The target is a Costars domain-containing protein from the amoeba group Discosea, and the sequence shown may be one domain of it: MCDYDVDHEVKLVQYHMKRLGKDAGNGTWTITFGEFFNDKDVEQIFESLVGSLKAAKRRGCIDFPGQLLLMPTHKDVVLTLKVPLPDGEIPHDPKPAK

The site joins helix residues V6, E9, F37, V50, G51, K54 and R58 to loop residues Y4, E47, S48 and the stretch from Q67 to H74. Much of that stretch is greasy (L68, L69, L70, M71, P72), while E9, E47, K54 and R58 bring charge.

The binder is a 63-residue minibinder, and this is the first parent: DHNLTPGERMRNAIRAMTMILKQVVALFRHFEREYAGDPEVVRREKEETLAIVAPQFKPILNQ

The two are predicted to dock like this:
């Protein structure tokens, strides 16, 4: 069970941003906040997507401009995955498989 | 926006405000979990969030 485990939530951010993001060709991946927010799996996984994104930014795993992301205001803000999970690491998912 | 009827503008404003408020509620619960045991940090994070969020409503309400 991974309820309210911020480390696990950050791993989920890293995993799903790589899954959904565009490979920028320099070891990073990008996706807009709106695209990430609207993904069916992301919608079901995170209690507070912006809370998990802020935690991931504090840890240096992702970057985005500003202090807060809110839909719809920030739908076009680009999220950058800077540190993907190590190759082969898949986070434990406490929710049913999709 | 300038292409919308007054009723459409009001419905869009309500929808946007509702979306923002749901996000803020979820975020506040996240702060309470991430910073459990430190109510001063939780309070500060909530206050900083509200300072960013409150200006978002003025443009919505004035449409």
């Amino acid at each position: 069970m991974c309820d309210y485990d911020v480390d696990h939530e950050v791993k989920l951010v890293q995993y799903h941003m790589k899954r959904l993001g565009k490979d920028a060709g320099n070891g990073t991946w990008t996706i807009t906040f709106g695209e990430f927010f609207n993904d069916k799996d992301v919608e079901q996984i995170f209690e507070s997507l912006v809370g998990s994104l802020k935690a991931a930014k504090r840890r240096g795993c992702i970057d985005f401009p500003g202090q807060l992301l809110l839909m719809p205001t920030h739908k076009d803000v680009v999220l950058t995955l800077k540190v993907p999970l190590p190759d082969g690491e898949i986070p434990h998912d406490p929710k049913p498989a999709k | 926006d300038h292409n919308l009827t007054p009723g459409e503008r009001m419905r869009n404003a309500i929808r946007a405000m509702t979306m923002i408020l749901k996000q803020v509620v979820a975020l506040f619960r996240h702060f309470e979990r991430e910073y459990a045991g430190d109510p001063e940090v939780v309070r500060r994070e909530k206050e900083e969030t509200l300072a960013i969020v409150a200006p978002q409503f003025k443009p919505i309400l004035n449409q």

Its first helix does most of the touching. M19 and Q23 lie along the target's L70–P72, L27 meets V50, H30 meets G51, and R33 and E34 pair with the target's E47 and R58. From the second helix, I52 reaches L68 and Q56 reaches T73. Every structure and outcome here is computed, inferred from a structure prediction model's view of the interface, and none is measured.

Problem: Round one makes the substitution P59D, late in the binder's second helix, where P59 has no lasting contact with the target. How does P59D change affinity for the target?

Solution: It probably raises it, so D59 joins the parent. D59 touches nothing on the target either. The one new contact is remote, binder L27 against target L68, and the contacts don't explain the gain.

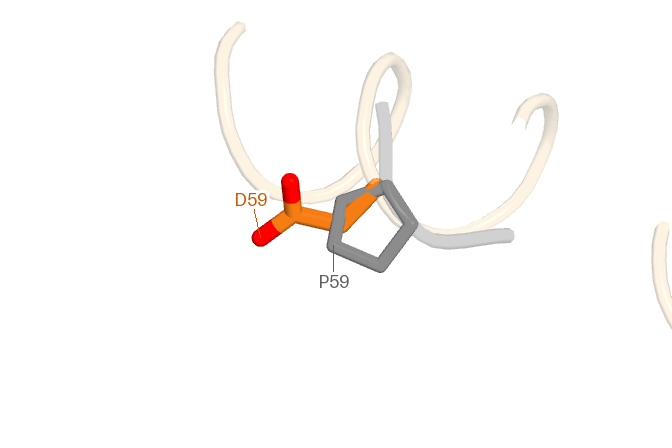
Close-up of P59D, old side chain gray and new one orange; target residues would be blue, but none is close enough to be drawn. These views use one predicted model apiece and draw its polar contacts as dashes; the text follows the consensus of the predictions, so the two can differ.

Problem: The next round pairs I20V with E34D, both in the first helix. I20 only grazes the target's L70, M71 and P72; E34 rests on V6 and forms a salt bridge with R58. Estimate whether I20V + E34D improves, impairs or maintains binding.

Solution: It likely impairs binding, and by a large margin, so the parent stays. V20 loses its light contacts, and D34 keeps V6 but sits near E9, a like charge. H30 also gives up its H-bond to the backbone of G51. The round can't say which substitution does the harm.

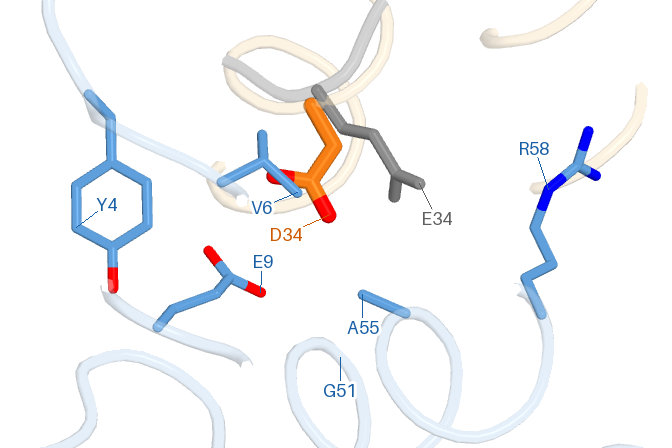
Close-up of E34D, with target residues Y4, V6, E9, G51, A55 and R58.

Problem: A36 sits in the loop between the binder's helices, without lasting target contact. Could A36P weaken the interaction with the target?

Solution: Unlikely; it should strengthen it, and P36 is carried forward. P36 makes no lasting contact itself, though H30 now reaches the target's V6. Proline is rigid, so it may steady the loop, but that is a guess the contacts can't confirm.

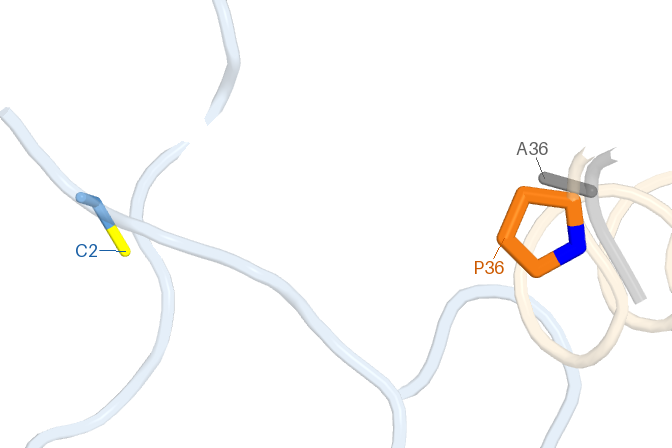
Close-up of A36P, with target residue C2.

Problem: T49, in the second helix, rests on the target's L68. Does T49I weaken or strengthen binding to the target?

Solution: It weakens it, by a large predicted margin, and T49 stays. I49 still meets L68, but A16 loses P72 and L27 loses L68. Isoleucine is bulkier than threonine, and the extra size may crowd out those neighbors.

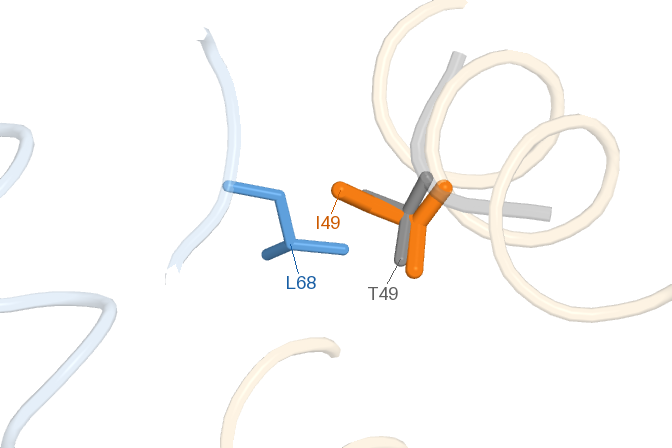
Close-up of T49I, with target residue L68.

Problem: I20 makes only light contact with the target's L70, M71, P72 and T73. Would you be able to tell me whether I20F damages the interface between this binder and the target?

Solution: Yes, binding likely suffers, and the parent is unchanged. F20 lies firmly against L70, M71 and P72, yet A16 loses P72 and L27 loses L68. The larger ring seems to gain its contacts at its neighbors' expense.

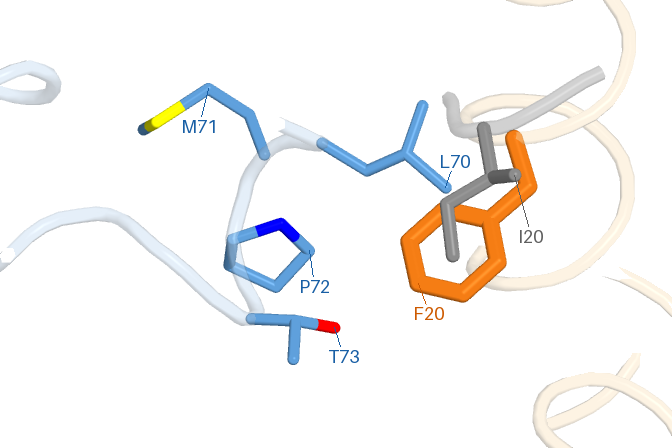
Close-up of I20F, with target residues L70, M71, P72 and T73.

Problem: R33, near the end of the first helix, touches the target's Y4 and forms salt bridges with E9 and E47. Is R33A harmful or helpful?

Solution: Neither, apparently: predicted binding is about the same, and R33 stays in the parent. A33 keeps Y4 but loses both charge pairs, while H30 picks up an H-bond to Y4. Perhaps that new contact offsets the loss, or the salt bridges add little here.

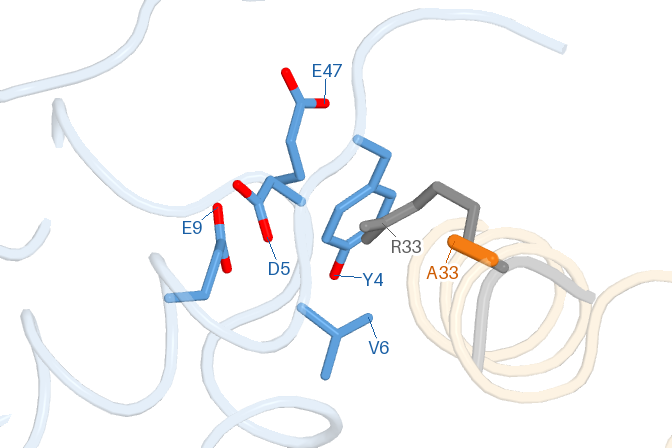
Close-up of R33A, with target residues Y4, D5, V6, E9 and E47.

Problem: V41, in the second helix, has no lasting contact with the target. How does V41I change affinity?

Solution: It probably leaves it unchanged, and V41 is retained. I41 touches nothing on the target either. One greasy side chain replaces another slightly smaller one, away from the interface, so a flat result is unsurprising.

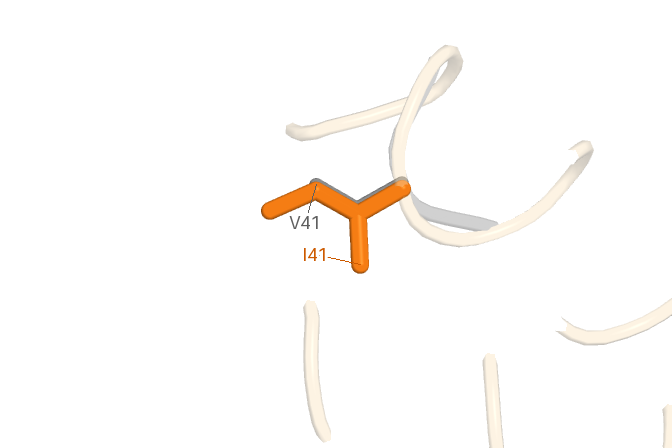
Close-up of V41I; no target residue is close enough to be drawn.

Problem: This round joins L27Y + I52M. L27 lies against the target's V50 and L68, and I52 shares L68 from the second helix. Estimate whether the pair improves, impairs or maintains binding.

Solution: It likely impairs binding, severely, so neither is kept. Y27 adds G51 and an H-bond to K54, and M52 still meets L68. Yet A16 and M19 both lose P72, and H30 loses V6. The larger, more polar Y27 may disturb a greasy patch, but the two substitutions aren't separated.

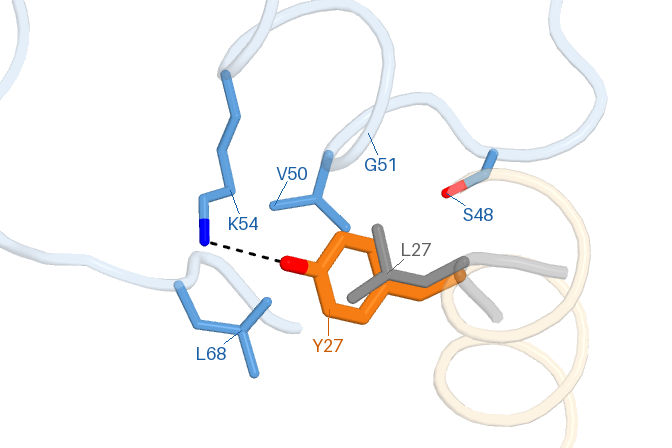
Close-up of L27Y, with target residues S48, V50, G51, K54 and L68.

Problem: E34D comes alone this time. In the current parent, E34 rests on the target's V6. Could E34D weaken the interaction with the target?

Solution: Yes, it likely weakens it, and by a lot; E34 stays. D34 holds V6 and even pairs with R58, so a missing charge pair isn't the cause. Around it, H30 loses V6 and the backbone of G51, and R33 loses E9. Aspartate is one carbon shorter, and that length may matter. E34D is thus enough for a large predicted loss by itself, while I20V remains untested alone.

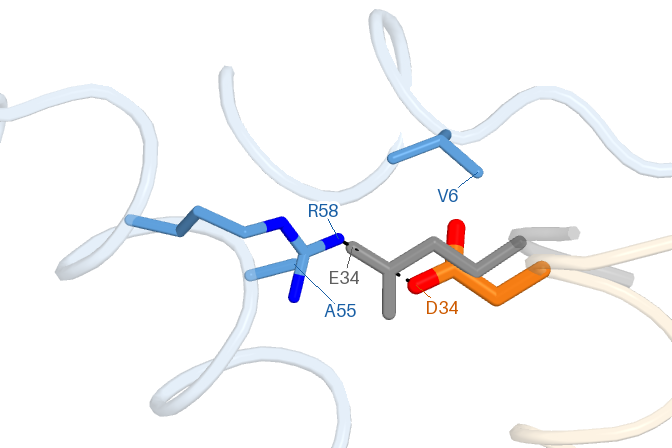
Close-up of E34D, with target residues V6, A55 and R58.

Problem: The next pair is I20W + A26Q. I20 grazes the target's L70 to T73, and A26 lies on S48. Does the pair weaken or strengthen binding to the target?

Solution: It weakens it, with a large predicted drop, so the parent holds. W20 meets L70 and adds H-bonds to T73 and the backbone of M71; Q26 keeps S48. But A16 loses P72, L27 loses L68, and Q56 loses its H-bond to T73. Tryptophan's bulk may displace these neighbors, though Q26 could share the blame.

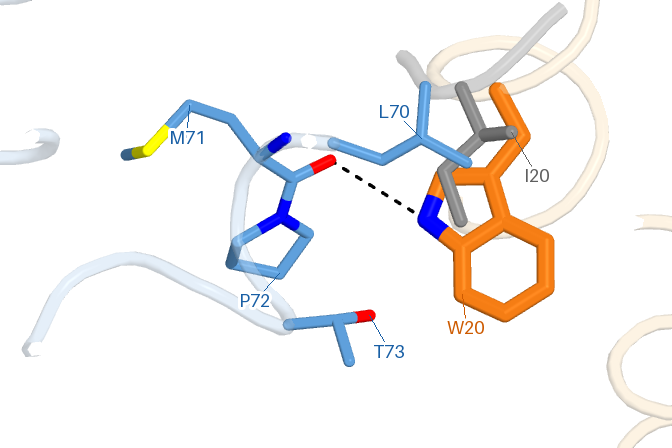
Close-up of I20W, with target residues L70, M71, P72 and T73.

Problem: Consider H30Y + F31Q. H30 touches the target's V6 and G51 and H-bonds to the backbone of G51; F31 lies over K54. Would you be able to tell me whether the pair damages the interface?

Solution: Yes, binding likely suffers, and both old residues remain. Y30 finds S48 and keeps G51, but loses V6 and the H-bond. Q31 scarcely reaches K54, and R33 loses E9. Glutamine lacks phenylalanine's broad aromatic face, which may cost contact with K54; the shares of the two changes stay unknown.

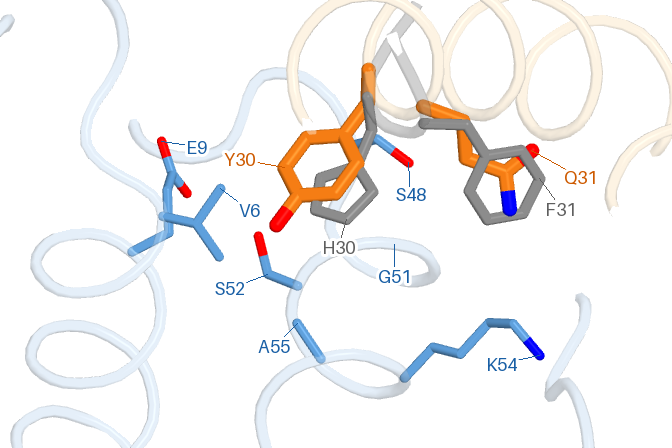
Close-up of H30Y and F31Q, with target residues V6, E9, S48, G51, S52, K54 and A55.

Problem: I20 again makes light contact with the target's L70 to T73. Is I20Y harmful or helpful?

Solution: Harmful, apparently, in the model's prediction, and I20 is kept. Y20 rests on L70, M71 and P72 and gains an H-bond to T73. Meanwhile A16 and M19 lose P72, and L27 loses L68. As with the other aromatics here, added bulk may cost more than it brings.

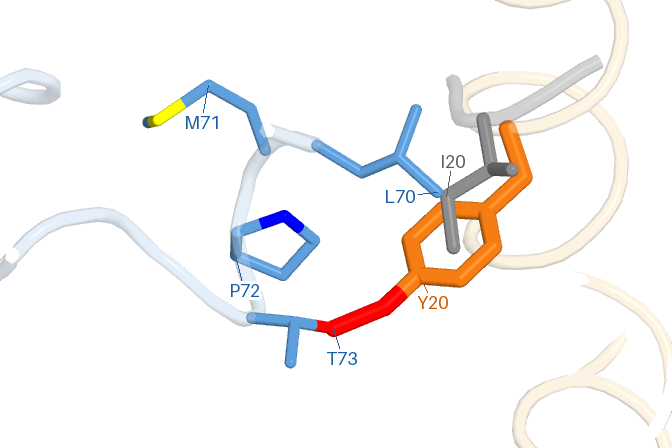
Close-up of I20Y, with target residues L70, M71, P72 and T73.

Problem: Now take A26K + Q56I. A26 lies on the target's S48; Q56, in the second helix, touches T73 and H-bonds to it. How does the pair change affinity?

Solution: It probably raises it, and both K26 and I56 enter the parent. K26 still meets S48, and I56 still meets T73, without the H-bond. M19 loses P72. These contacts don't explain the gain, and nothing here divides the credit.

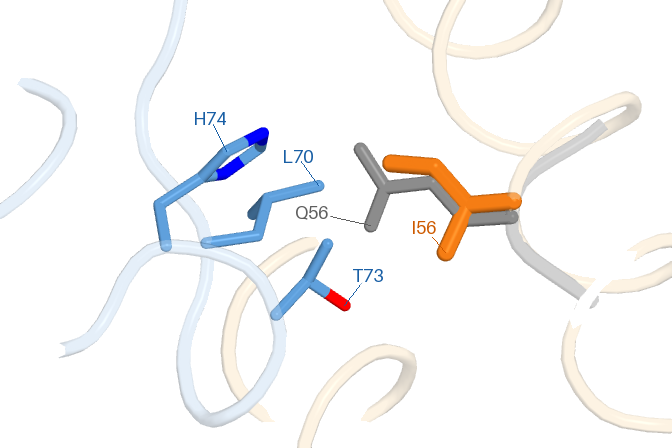
Close-up of Q56I, with target residues L70, T73 and H74.

Problem: R43, in the second helix, has no lasting contact with the target. Estimate whether R43E improves, impairs or maintains binding.

Solution: It likely maintains binding, so the parent keeps R43. E43 makes no lasting contact either. Even a full reversal of charge seems to matter little this far from the target.

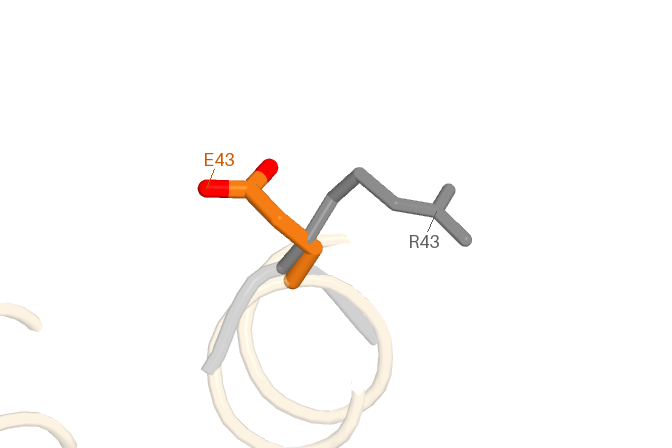
Close-up of R43E; no target residue is close enough to be drawn.

Problem: Here Q23P joins E45R. Q23 rests on the target's L70 and M71 and H-bonds to the backbone of M71; E45 forms a salt bridge with R58. Could Q23P + E45R weaken the interaction?

Solution: Yes, it likely weakens it greatly, and the parent stands. P23 only skims L70, and its side chain can't form the H-bond. R45 faces R58, like against like. A16 and M19 lose contacts too. Either change could plausibly hurt, and the round doesn't separate them.

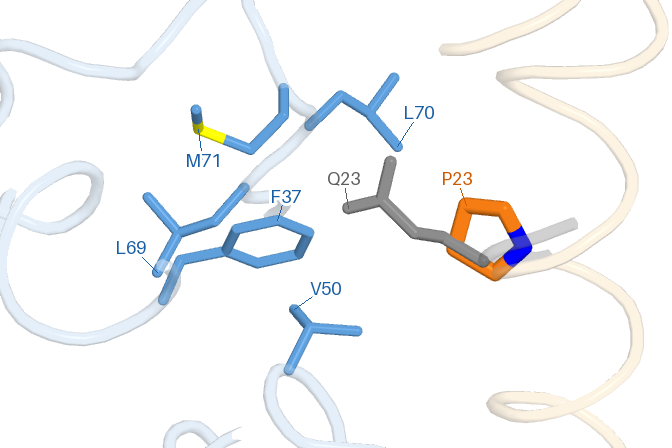
Close-up of Q23P, with target residues F37, V50, L69, L70 and M71.

Problem: T49L + I56S touches two second-helix sites: T49 lies on the target's L68, and I56 on T73. Does the pair weaken or strengthen binding?

Solution: It weakens it, by a large predicted margin, so T49 and I56 remain. L49 adds L70 to L68, and S56 H-bonds to T73, but M19 loses F37 and R33 loses E9. Greater bulk at 49 may again be a problem, though S56 is a second suspect.

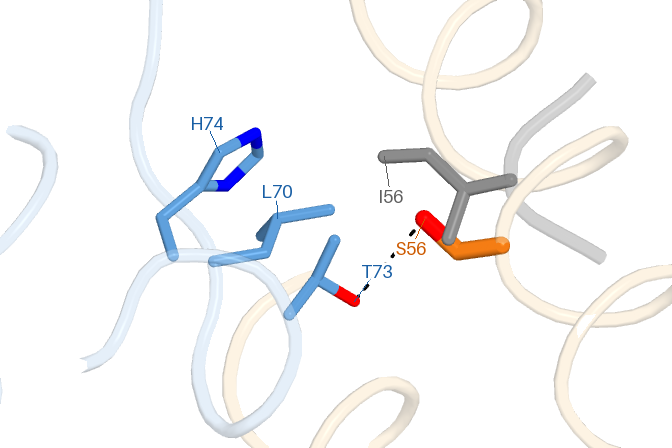
Close-up of I56S, with target residues L70, T73 and H74.

Problem: I20F returns, now on the parent with K26 and I56. I20 still only grazes the target's L70 to T73. Would you be able to tell me whether it damages the interface?

Solution: Yes, binding likely suffers, and heavily; I20 stays. F20 meets L70, P72 and T73, and M19 regains P72. But A16 loses P72, M19 loses F37 and L27 loses L68. Phenylalanine's size is again the likely trouble.

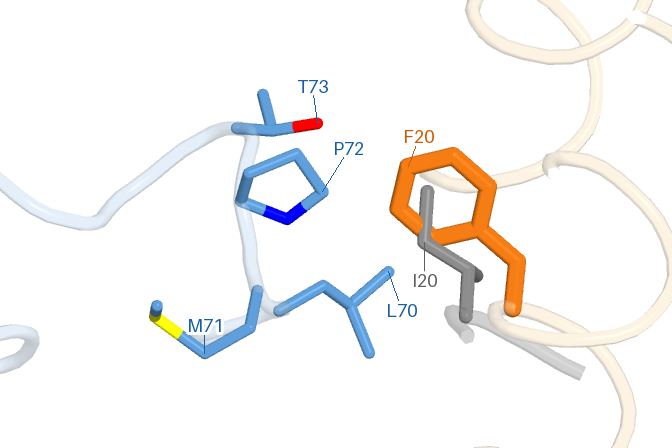
Close-up of I20F on the later parent, with target residues L70, M71, P72 and T73.

Problem: Q23 rests on the target's L70 and M71 and H-bonds to the backbone of M71. Is Q23L harmful or helpful?

Solution: Harmful, apparently, with a large predicted loss, and Q23 is kept. L23 reaches V50 and L70 but loses M71 and the H-bond, which its greasy side chain can't make. A16 loses P72, and M19 loses F37 and M71.

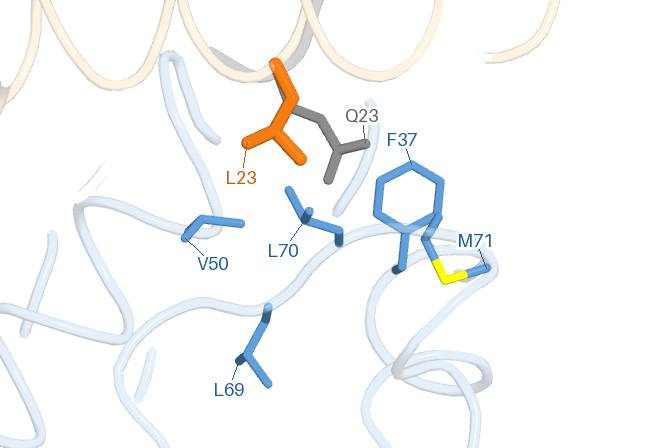
Close-up of Q23L, with target residues F37, V50, L69, L70 and M71.

The best design overall carries P59D, A36P, A26K and Q56I, and is predicted to bind far better than the starting one: DHNLTPGERMRNAIRAMTMILKQVVKLFRHFEREYPGDPEVVRREKEETLAIVAPIFKDILNQ

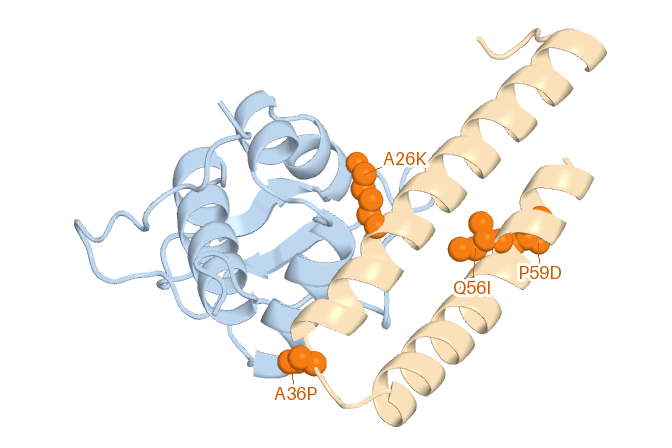
The whole final complex, target pale blue and binder pale orange, with the side chains that differ from the start as orange spheres.

What does this target want from a binder? The predictions favor a first helix that carries most of the interface. At 23 they favor glutamine, which lies along L70 and M71 and H-bonds to the backbone of M71; leucine, tested alone, fares far worse. At 34 they favor glutamate over the shorter aspartate. At 20 they favor a modest isoleucine: phenylalanine and tyrosine each lose alone, and tryptophan loses in a pair.

Around the greasy L68–P72 stretch, A16, M19, L27 and I52 supply small or greasy contacts, and T49 does better than bulkier isoleucine. Leucine at 49, tyrosine at 27 and methionine at 52 appear only in losing pairs, so doubt remains there. The same holds for H30 and F31, changed only together. K26 and I56 help as a pair, with credit unassigned.

Charge deserves care: E45 suits R58 in the model, while R33 looks replaceable. Away from the contacts, D59 and P36 are favored for reasons the interface doesn't show, and 41 and 43 seem tolerant. Above all, a new contact is no gain if its neighbors lose theirs.